Engineer: The target is a PsbP C-terminal domain-containing protein from Chlamydomonadales, possibly just one domain of it: MLLAGQPAFADPATEAAPAPVPITRPAPAPAPAFSSTPGMASQLYLDVDFQLLPPSGFNFIDTQPPYDPNRRGPAPEPSPVRVRYDSPDGNTVLSVLVRNAQNLKQSILQTTDISGLGSLEEAAKLLLPRGSRVIAGSVLQVPLPPRQTALGPVELPPKNYYRYELATPNGLHVIMSVAAQKGRIYVCGGSTLEGEVWERDAPVLRAATQSFRLRADGVTFG

The starting design is a 66-residue minibinder: NNKTIKTFLGETEINGEIETKYKFEQEIDDEEDEEDEEIQEFLEAIFNLEPGITYADYYERRRARR

The two are predicted to dock like this:
């Protein structure tokens, strides 16, 4: 009856973390200086594994361990919070989290797509905070380019993104987009306090979570 | 007793991407299980709106709770 959907394992980012090079060049660019121009293209935040449009008007928060020029020895482990943006008043947060799918041992050991966790409802039991109330959900299917093989191109099934809108027991209103690739689960999620903050920031959270896409070998699907 | 009500709302297609939307009511069971608190801790860290919390504070809390 209970979904044992939360693994007890250590943070997946601490095991086989990908290259710790988040895109250090996507710092909040001069683009905000030109923010009032209609039709100006927003600059994507690019990571080796994913991309998104930064939420308009939010401040980037550096989630990586501080650089220590006097450090000797190995670099610190990258944070599993790969990206964080805070609204100016701090009441709204958008982040990208990465975790190792092996921490969900009973559900999937090597996931290549989030649909491997089951239906939207079944995956919710594994992924979402206990006590949460799911209000809405959707499945986004993004076409993949055919894989080139020695025998020619092979069609691939679309990449699935599971999206949820929910309220947590501690009073947060949450929207998220979840995808999986290469044994990792990526969560792009945004949250606000309830009420007036949600009405203010929901459009920017929807735009950011809707823009979220995984990448493979530097190629974006969709 | 997980009770889920799911109602199809519609399907949209934009630039070859297809989104199938549902209104549903699903409550995630509120049962404590210390082995499975990792994802809740991640989601709480992402969705903590407390001013002044830095990524370093989050990182230290995570490691100290280990």
């Amino acid at each position: 009856m209970l979904l044992a959907g939360q693994p007890a394992f250590a943070d997946p980012a601490t095991e086989a973390a990908p290259a710790p090079v988040p895109i250090t060049r996507p710092a909040p660019a001069p683009a905000p200086a030109f923010s009032s121009t209609p039709g100006m293209a927003s600059q994507l935040y690019l990571d080796v594994d994913f991309q998104l449009l930064p939420p308009s008007g939010f401040n980037f928060i550096d989630t990586q361990p501080p650089y220590d020029p006097n450090r000797r020895g190995p670099a610190p482990e990258p944070s599993p919070v790969r990206v964080r943006y805070d609204s100016p008043d701090g009441n709204t947060v958008l982040s990208v989290l990465v975790r190792n799918a092996q921490n969900l041992k009973q559900s999937i050991l090597q996931t290549t797509d989030i649909s491997g966790l089951g239906s939207l409802e079944e995956a919710a039991k594994l992924l979402l905070p206990r006590g949460s109330r799911v209000i809405a959900g959707s499945v986004l299917q993004v076409p993949l380019p055919p894989r080139q093989t020695a025998l020619g191109p092979v069609e691939l099934p679309p990449k699935n993104y599971y999206r949820y809108e929910l309220a947590t027991p501690n009073g947060l209103h949450v929207i998220m987009s979840v995808a999986a690739q290469k044994g990792r689960i990526y969560v792009c999620g945004g949250s606000t306090l309830e009420g007036e903050v949600w009405e203010r920031d929901a459009p920017v959270l929807r735009a950011a979570t809707q823009s979220f896409r995984l990448r493979a070998d530097g190629v974006t699907f969709g | 007793n997980n009770k889920t009500i799911k109602t199809f709302l519609g399907e949209t297609e934009i630039n070859g991407e297809i989104e199938t939307k549902y209104k549903f009511e699903q409550e995630i069971d509120d049962e404590e299980d210390e082995e499975d608190e990792e994802i809740q801790e991640f989601l709480e860290a992402i969705f903590n709106l407390e001013p002044g919390i830095t990524y370093a504070d989050y990182y230290e809390r995570r490691r100290a709770r280990r």

Where does it sit?

Analyst: Its second strand pairs with the target's G131 to Q141 stretch, and its first helix lies across target L97, R99 and P129. All structures and binding outcomes here are computed predictions, not measurements. Each variant is compared with the working design, and its mutations carry forward only if predicted binding is stronger. Mutated positions are the binder's, and the residues they contact are the target's.

Engineer: What does F24->L do?

Analyst: F24, on the second strand, rests against L120, V134, A136 and Y164. Predicted binding is stronger, so this becomes the working design. Leucine keeps those partners and the backbone hydrogen bond to I135 while the binder shifts. The smaller side chain may settle more easily into this hydrophobic patch.

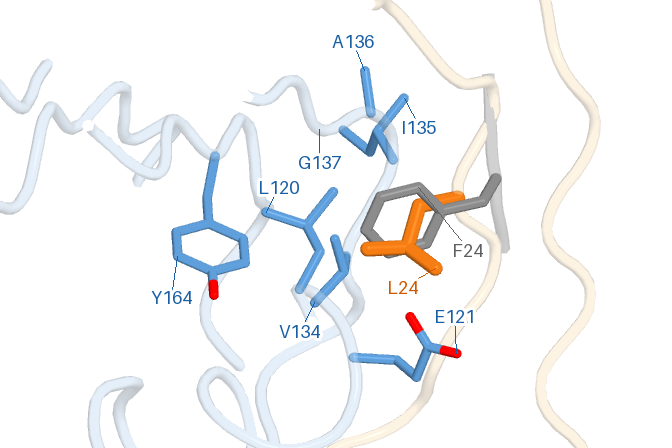
F24->L near target L120, V134 and Y164, with the old side chain gray, the new one orange and target residues blue. Throughout, dashed lines are the polar contacts of just the one model drawn; the description keeps to bonds found in a majority of the models.

Engineer: And T20->S + K21->N + I39->T?

Analyst: T20 pairs with V139's backbone, K21 touches S138, and I39 meets R99 and L104. Predicted binding is about the same. The pairing survives while the other contacts fade, suggesting they contribute little.

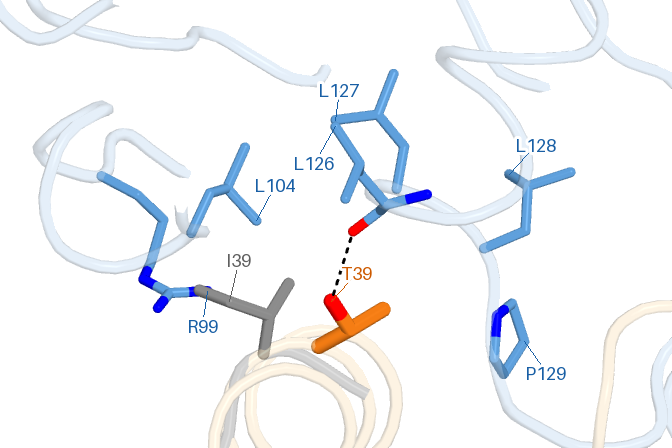
I39->T near target R99, L104 and P129.

Engineer: What about F42->D + I46->A in the first helix?

Analyst: F42 covers P80, V81, L97 and R99, and I46 touches V81, S95 and L97. The pair strengthens predicted binding and joins the working design. D42 forms a salt bridge with R99, and A46's backbone hydrogen-bonds to S95. Charge pairing and reduced bulk may both help seat the helix.

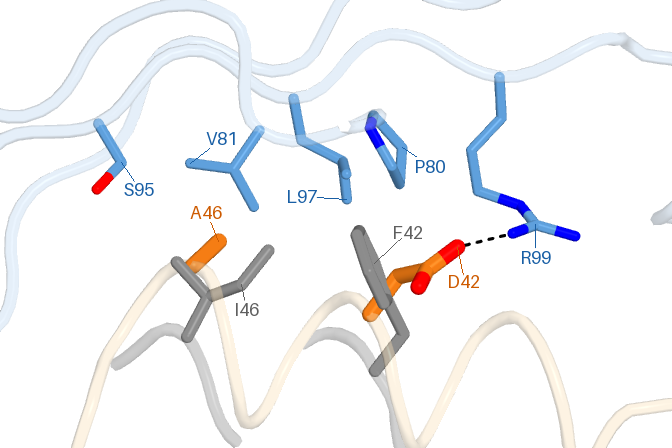
F42->D + I46->A near target S95, L97 and R99.

Engineer: How does E37->D + Y59->F fare?

Analyst: E37 forms a salt bridge with R130, and Y59, in the second helix, touches P65. Predicted binding holds level. D37 keeps the bridge and F59 meets E77 instead, so these conservative swaps seem tolerated.

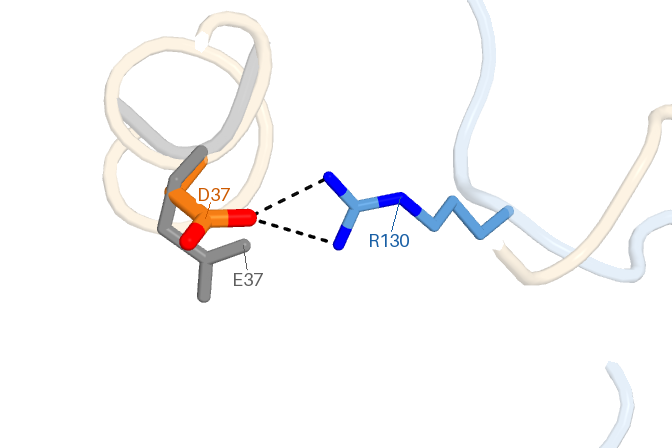
E37->D beside target R130.

Engineer: What happens with Q26->L on the second strand?

Analyst: Q26 touches E121 and V134 and hydrogen-bonds to both backbones. There is little change in predicted binding. Leucine loses the bond to E121 but reaches K125, perhaps an even trade.

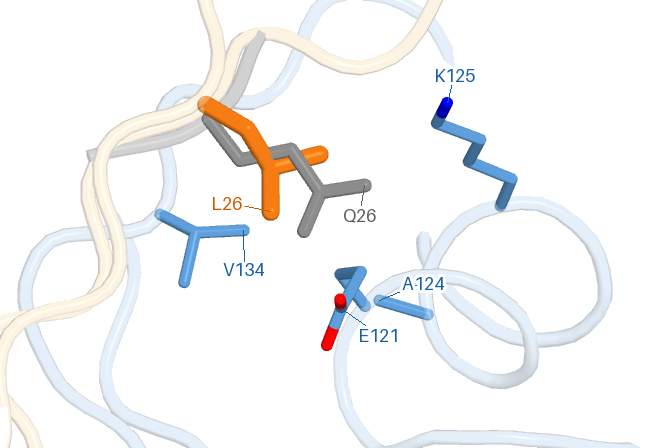
Q26->L near target E121, K125 and V134.

Engineer: And Q26->Y + L49->E + E60->L?

Analyst: Q26 bonds to E121 and V134, loop residue L49 grazes N170 and L172, and E60 in the second helix has no lasting partner. Predicted binding is far weaker. Y26 loses the E121 hydrogen bond, E49 sits free, L60 meets V81, and the binder shifts. That rearrangement may be the cost, but no single mutation can be blamed.

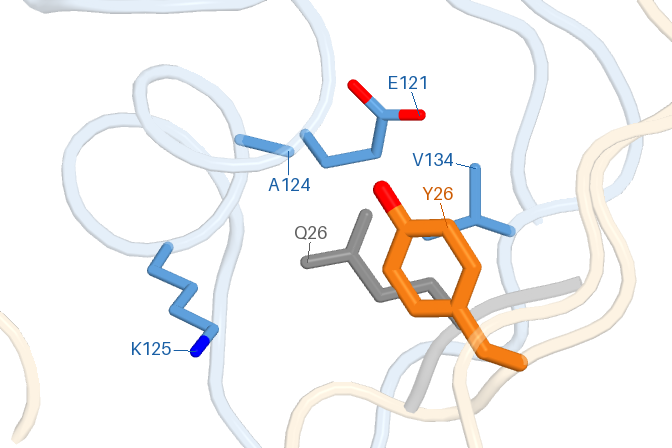
Q26->Y near target E121 and V134.

Engineer: What about E31->V + E32->R + N48->H in the loops?

Analyst: Both glutamates brush R130, and N48 skims R84 and V93. Predicted binding is essentially unchanged. V31 has no stable contact, R32 leans on R130, and H48's backbone bonds to R84. These loop contacts seem to add little.

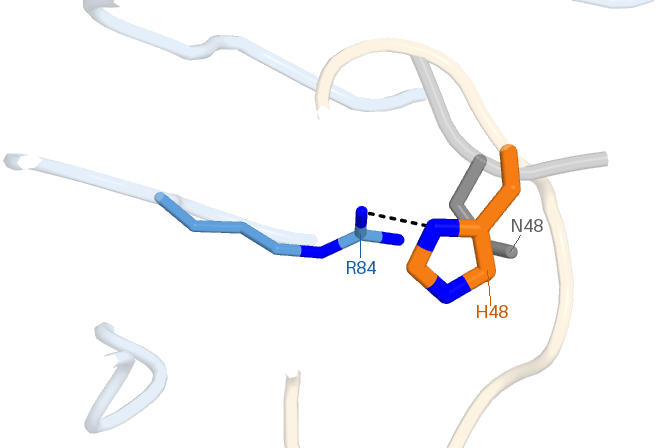
N48->H beside target R84.

Engineer: How about E19->P + E31->K + D42->Q?

Analyst: Strand residue E19 hydrogen-bonds to S138, touches L140 and pairs with R163. E31 brushes R130, and D42 pairs with R99. Predicted binding is much weaker, and the binder cannot be placed reliably, so new contacts are unknown. Proline could distort the strand, and the mutations remove three negative charges near target arginines.

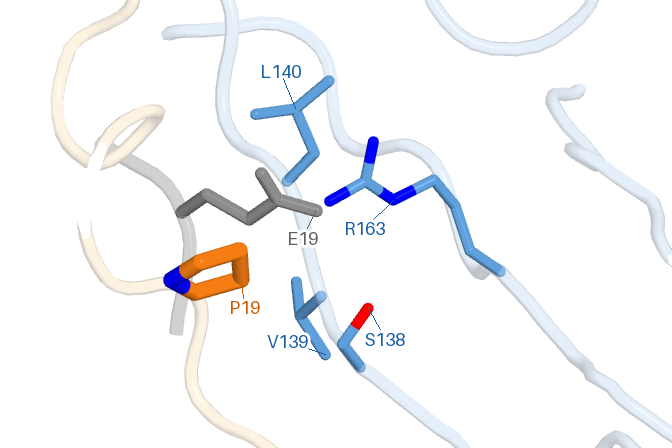
E19->P near target S138, L140 and R163.

Engineer: And I18->R + E19->I?

Analyst: I18 pairs with Q141's backbone, while E19 engages S138, L140 and R163. Predicted binding stays about level. R18 keeps the pairing and I19 retains only L140, so the R163 salt bridge appears dispensable here.

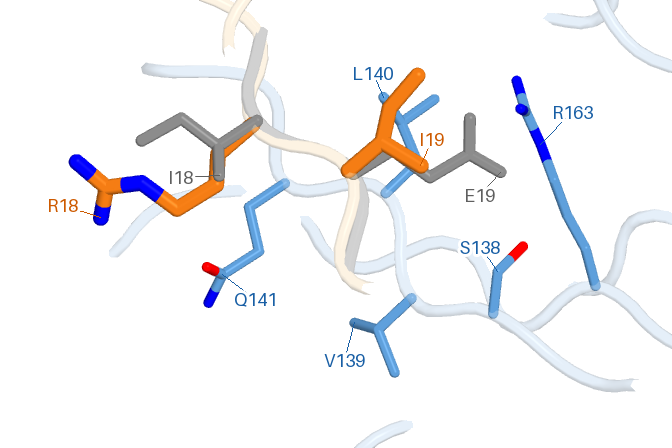
I18->R + E19->I near target L140, Q141 and R163.

Engineer: What does L43->F + A46->I do?

Analyst: In the first helix, L43 nestles against L97, L128 and P129, and A46's backbone bonds to S95. Together they weaken predicted binding. F43 leaves L97 and reaches L127 and M176, while I46 touches S95 and L97 without that bond. The added bulk probably disturbs the helix's seating.

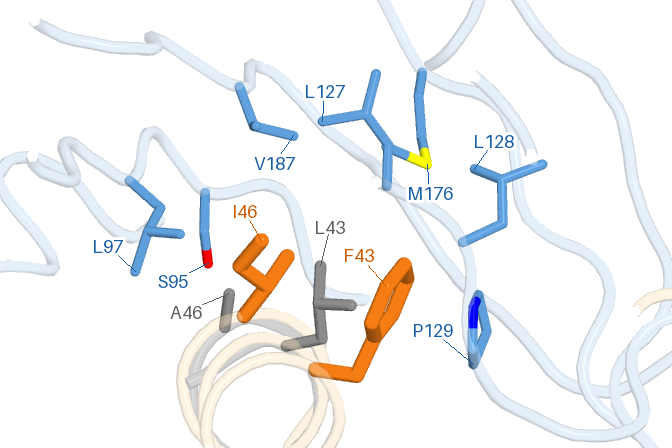
L43->F + A46->I near target S95, L97 and P129.

Engineer: And T20->L + E38->Q?

Analyst: T20 pairs with V139, and helix residue E38 only grazes R99. Predicted binding hardly moves. Q38 rests on R99, and L20 keeps a backbone pairing that seems indifferent to the side chain.

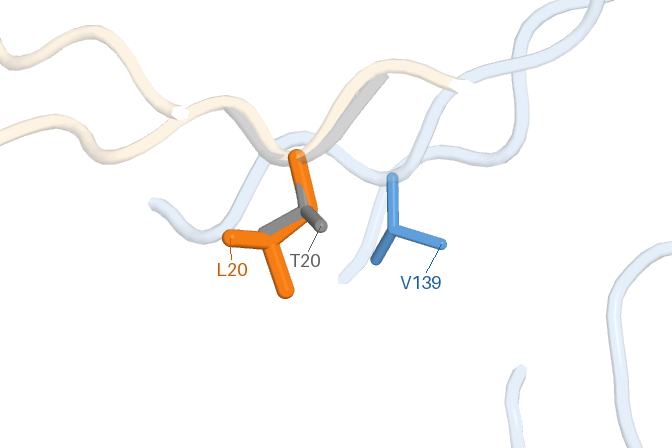
T20->L beside target V139.

Engineer: What about T4->V?

Analyst: T4, in a loop, touches E121. The variant is predicted to bind about as strongly. Valine makes the same contact, presumably because its shape resembles threonine's.

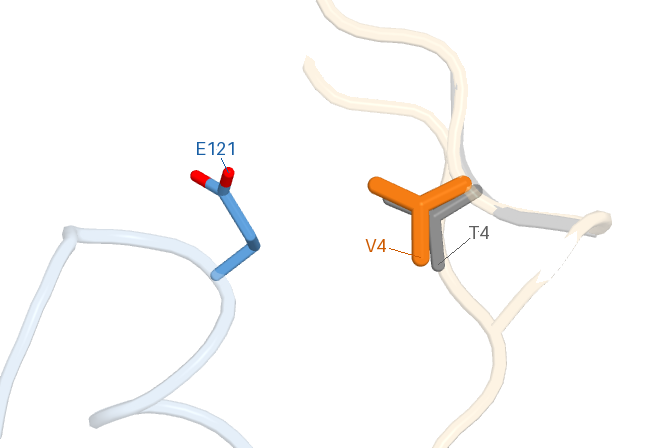
T4->V beside target E121.

Engineer: How does Y22->L + Q26->M fare?

Analyst: On the strand, Y22 covers L120 and pairs with G137, while Q26 bonds to E121 and V134. Predicted binding weakens. L22 loses L120, M26 trades the E121 hydrogen bond for contact with A124 and K125, and binder L24 leaves target Y164. Since leucine was tolerated at 26, losing the tyrosine is a plausible cause, though it is not isolated.

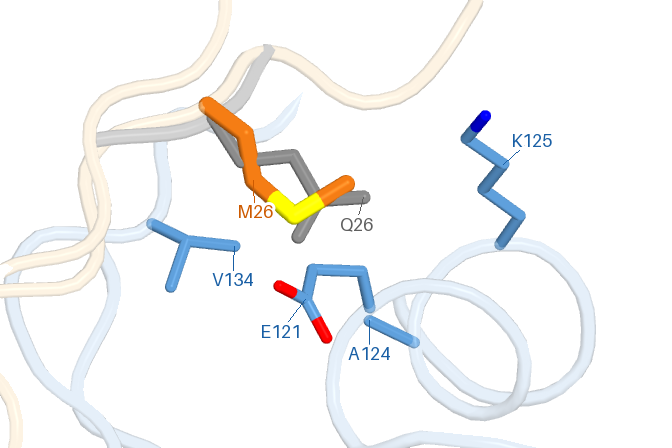
Q26->M near target E121, A124, K125 and V134.

Engineer: And L24->Y + E38->D?

Analyst: L24 sits among L120, V134, A136 and Y164, and E38 grazes R99. The result is weaker predicted binding. Y24 keeps only V134 and A136 and loses the backbone bond to I135, while D38 remains peripheral. The ring probably fits this patch less well.

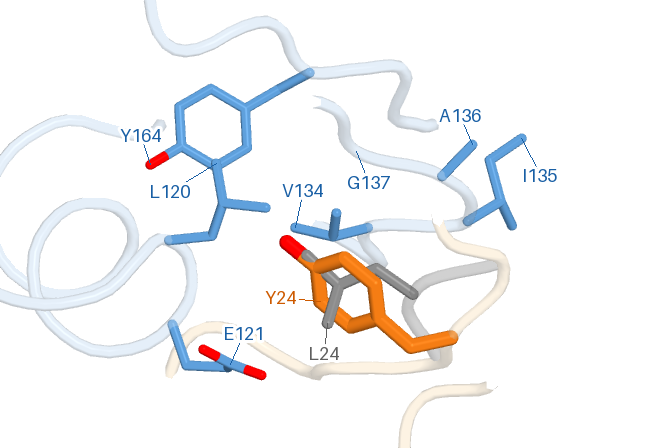
L24->Y near target V134, I135 and A136.

Engineer: What about L24->W + E35->N + L43->V?

Analyst: L24 occupies that same patch, helix residue E35 skims N103, and L43 touches L97, L128 and P129. Predicted binding is weaker. W24 spreads onto E121 and G137 but loses the I135 bond, N35 makes only glancing contacts, and V43 keeps just P129. Too much bulk at 24 or too little at 43 could explain it.

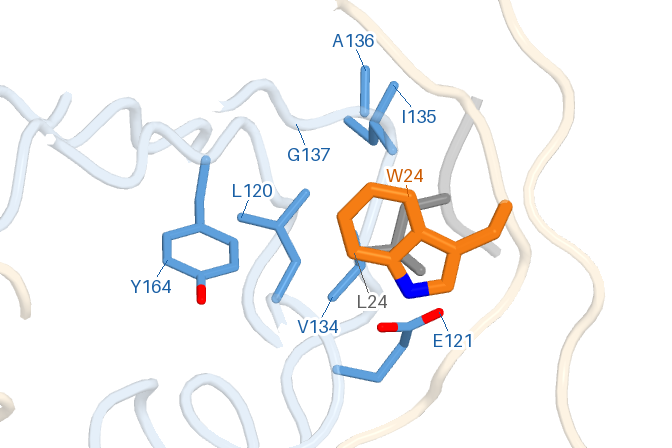
L24->W near target L120, E121, I135 and G137.

Engineer: And E31->D + D42->F + L43->F?

Analyst: E31 brushes R130, D42 pairs with R99, and L43 lies on L97, L128 and P129. This variant is predicted to bind more weakly. D31 sits free, F42 cannot form the salt bridge, and F43 exchanges L97 and L128 for V187. Lost charge pairing and crowding are both plausible causes.

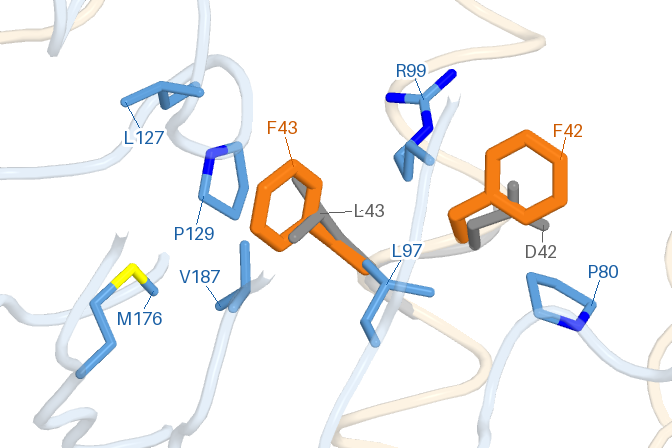
D42->F + L43->F near target L97, R99, P129 and V187.

Engineer: What does I39->Y do?

Analyst: I39 touches R99 and L104 from the first helix. Predicted binding is comparable. Tyrosine adds L97, N103 and L127, hydrogen-bonding to L127's backbone, but binder E37 loses its bridge to target R130. The gains and losses may cancel.

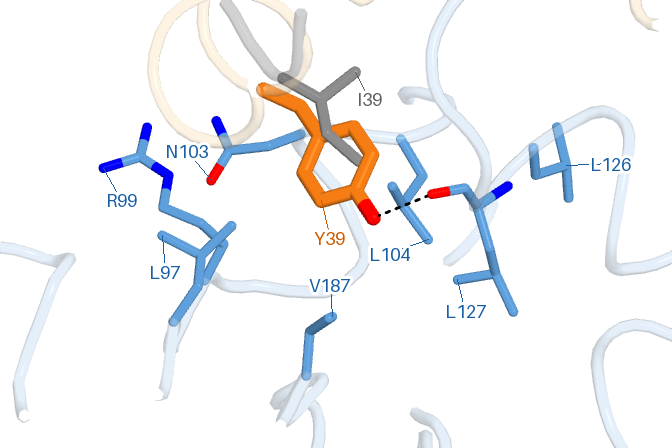
I39->Y near target R99, L104 and L127.

Engineer: And N2->K + D29->P + D36->L?

Analyst: In the loops, N2 has no lasting partner and D29 grazes R130 and G131. D36, in the first helix, forms a salt bridge with R130. Predicted binding is stronger, and all three enter the working design. K2 stays free, P29 pairs with G131's backbone, and L36 gives up the bridge to rest on L126. Proline may steady the loop while leucine adds hydrophobic contact, but their effects cannot be separated.

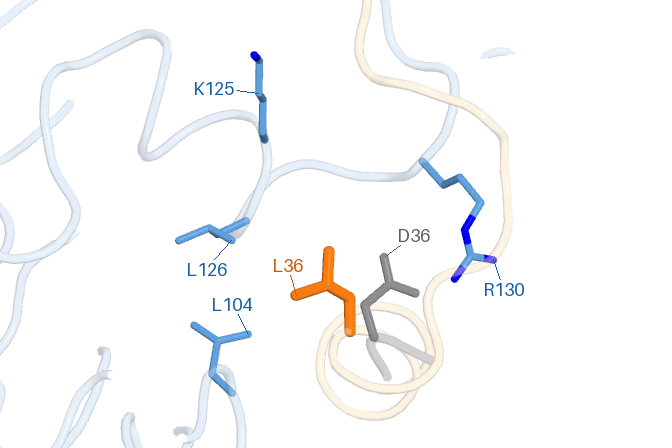
D36->L near target L126 and R130.

Engineer: Which design ranks highest overall?

Analyst: The one carrying N2->K + F24->L + D29->P + D36->L + F42->D + I46->A. Its interface is modelled with confidence, and its predicted binding is far stronger than the starting design's. Its sequence is: NKKTIKTFLGETEINGEIETKYKLEQEIPDEEDEELEEIQEDLEAAFNLEPGITYADYYERRRARR

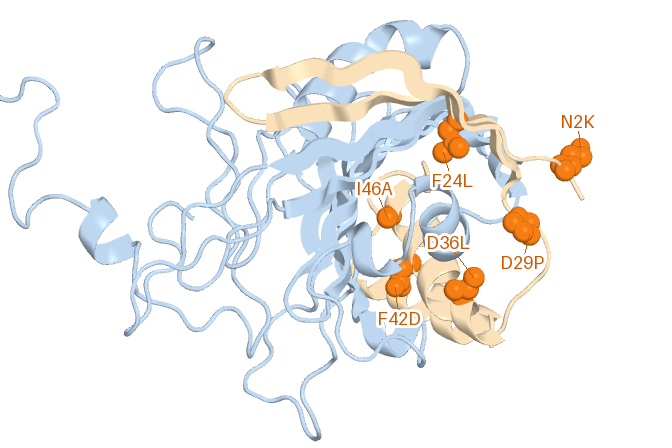
The whole final complex, with the target pale blue, the binder pale orange and side chains that differ from the start as orange spheres.

Engineer: So what does this target want from a binder?

Analyst: The predictions favor a strand that pairs with target G131 to Q141, with binder Y22 on L120, L24 against V134 and Y164, and I28 against A124 and L128. Leucine's advantage over phenylalanine at 24 is the only gain traced to one mutation. Binder positions 18 and 20 bond through the backbone and tolerate other side chains.

In the first helix, they favor leucine at 36 on target L126, aspartate at 42 facing R99, a medium-sized hydrophobic residue at 43 and a small one at 46, with binder F47 against target V174 and M176. Proline suits the preceding loop at 29.

They argue against aromatic rings at binder positions 24, 42 and 43, added bulk at 46, smaller residues at 22 or 43, and proline within the pairing strand, though most of those warnings come from combined mutations. Extra contacts alone do not ensure stronger predicted binding.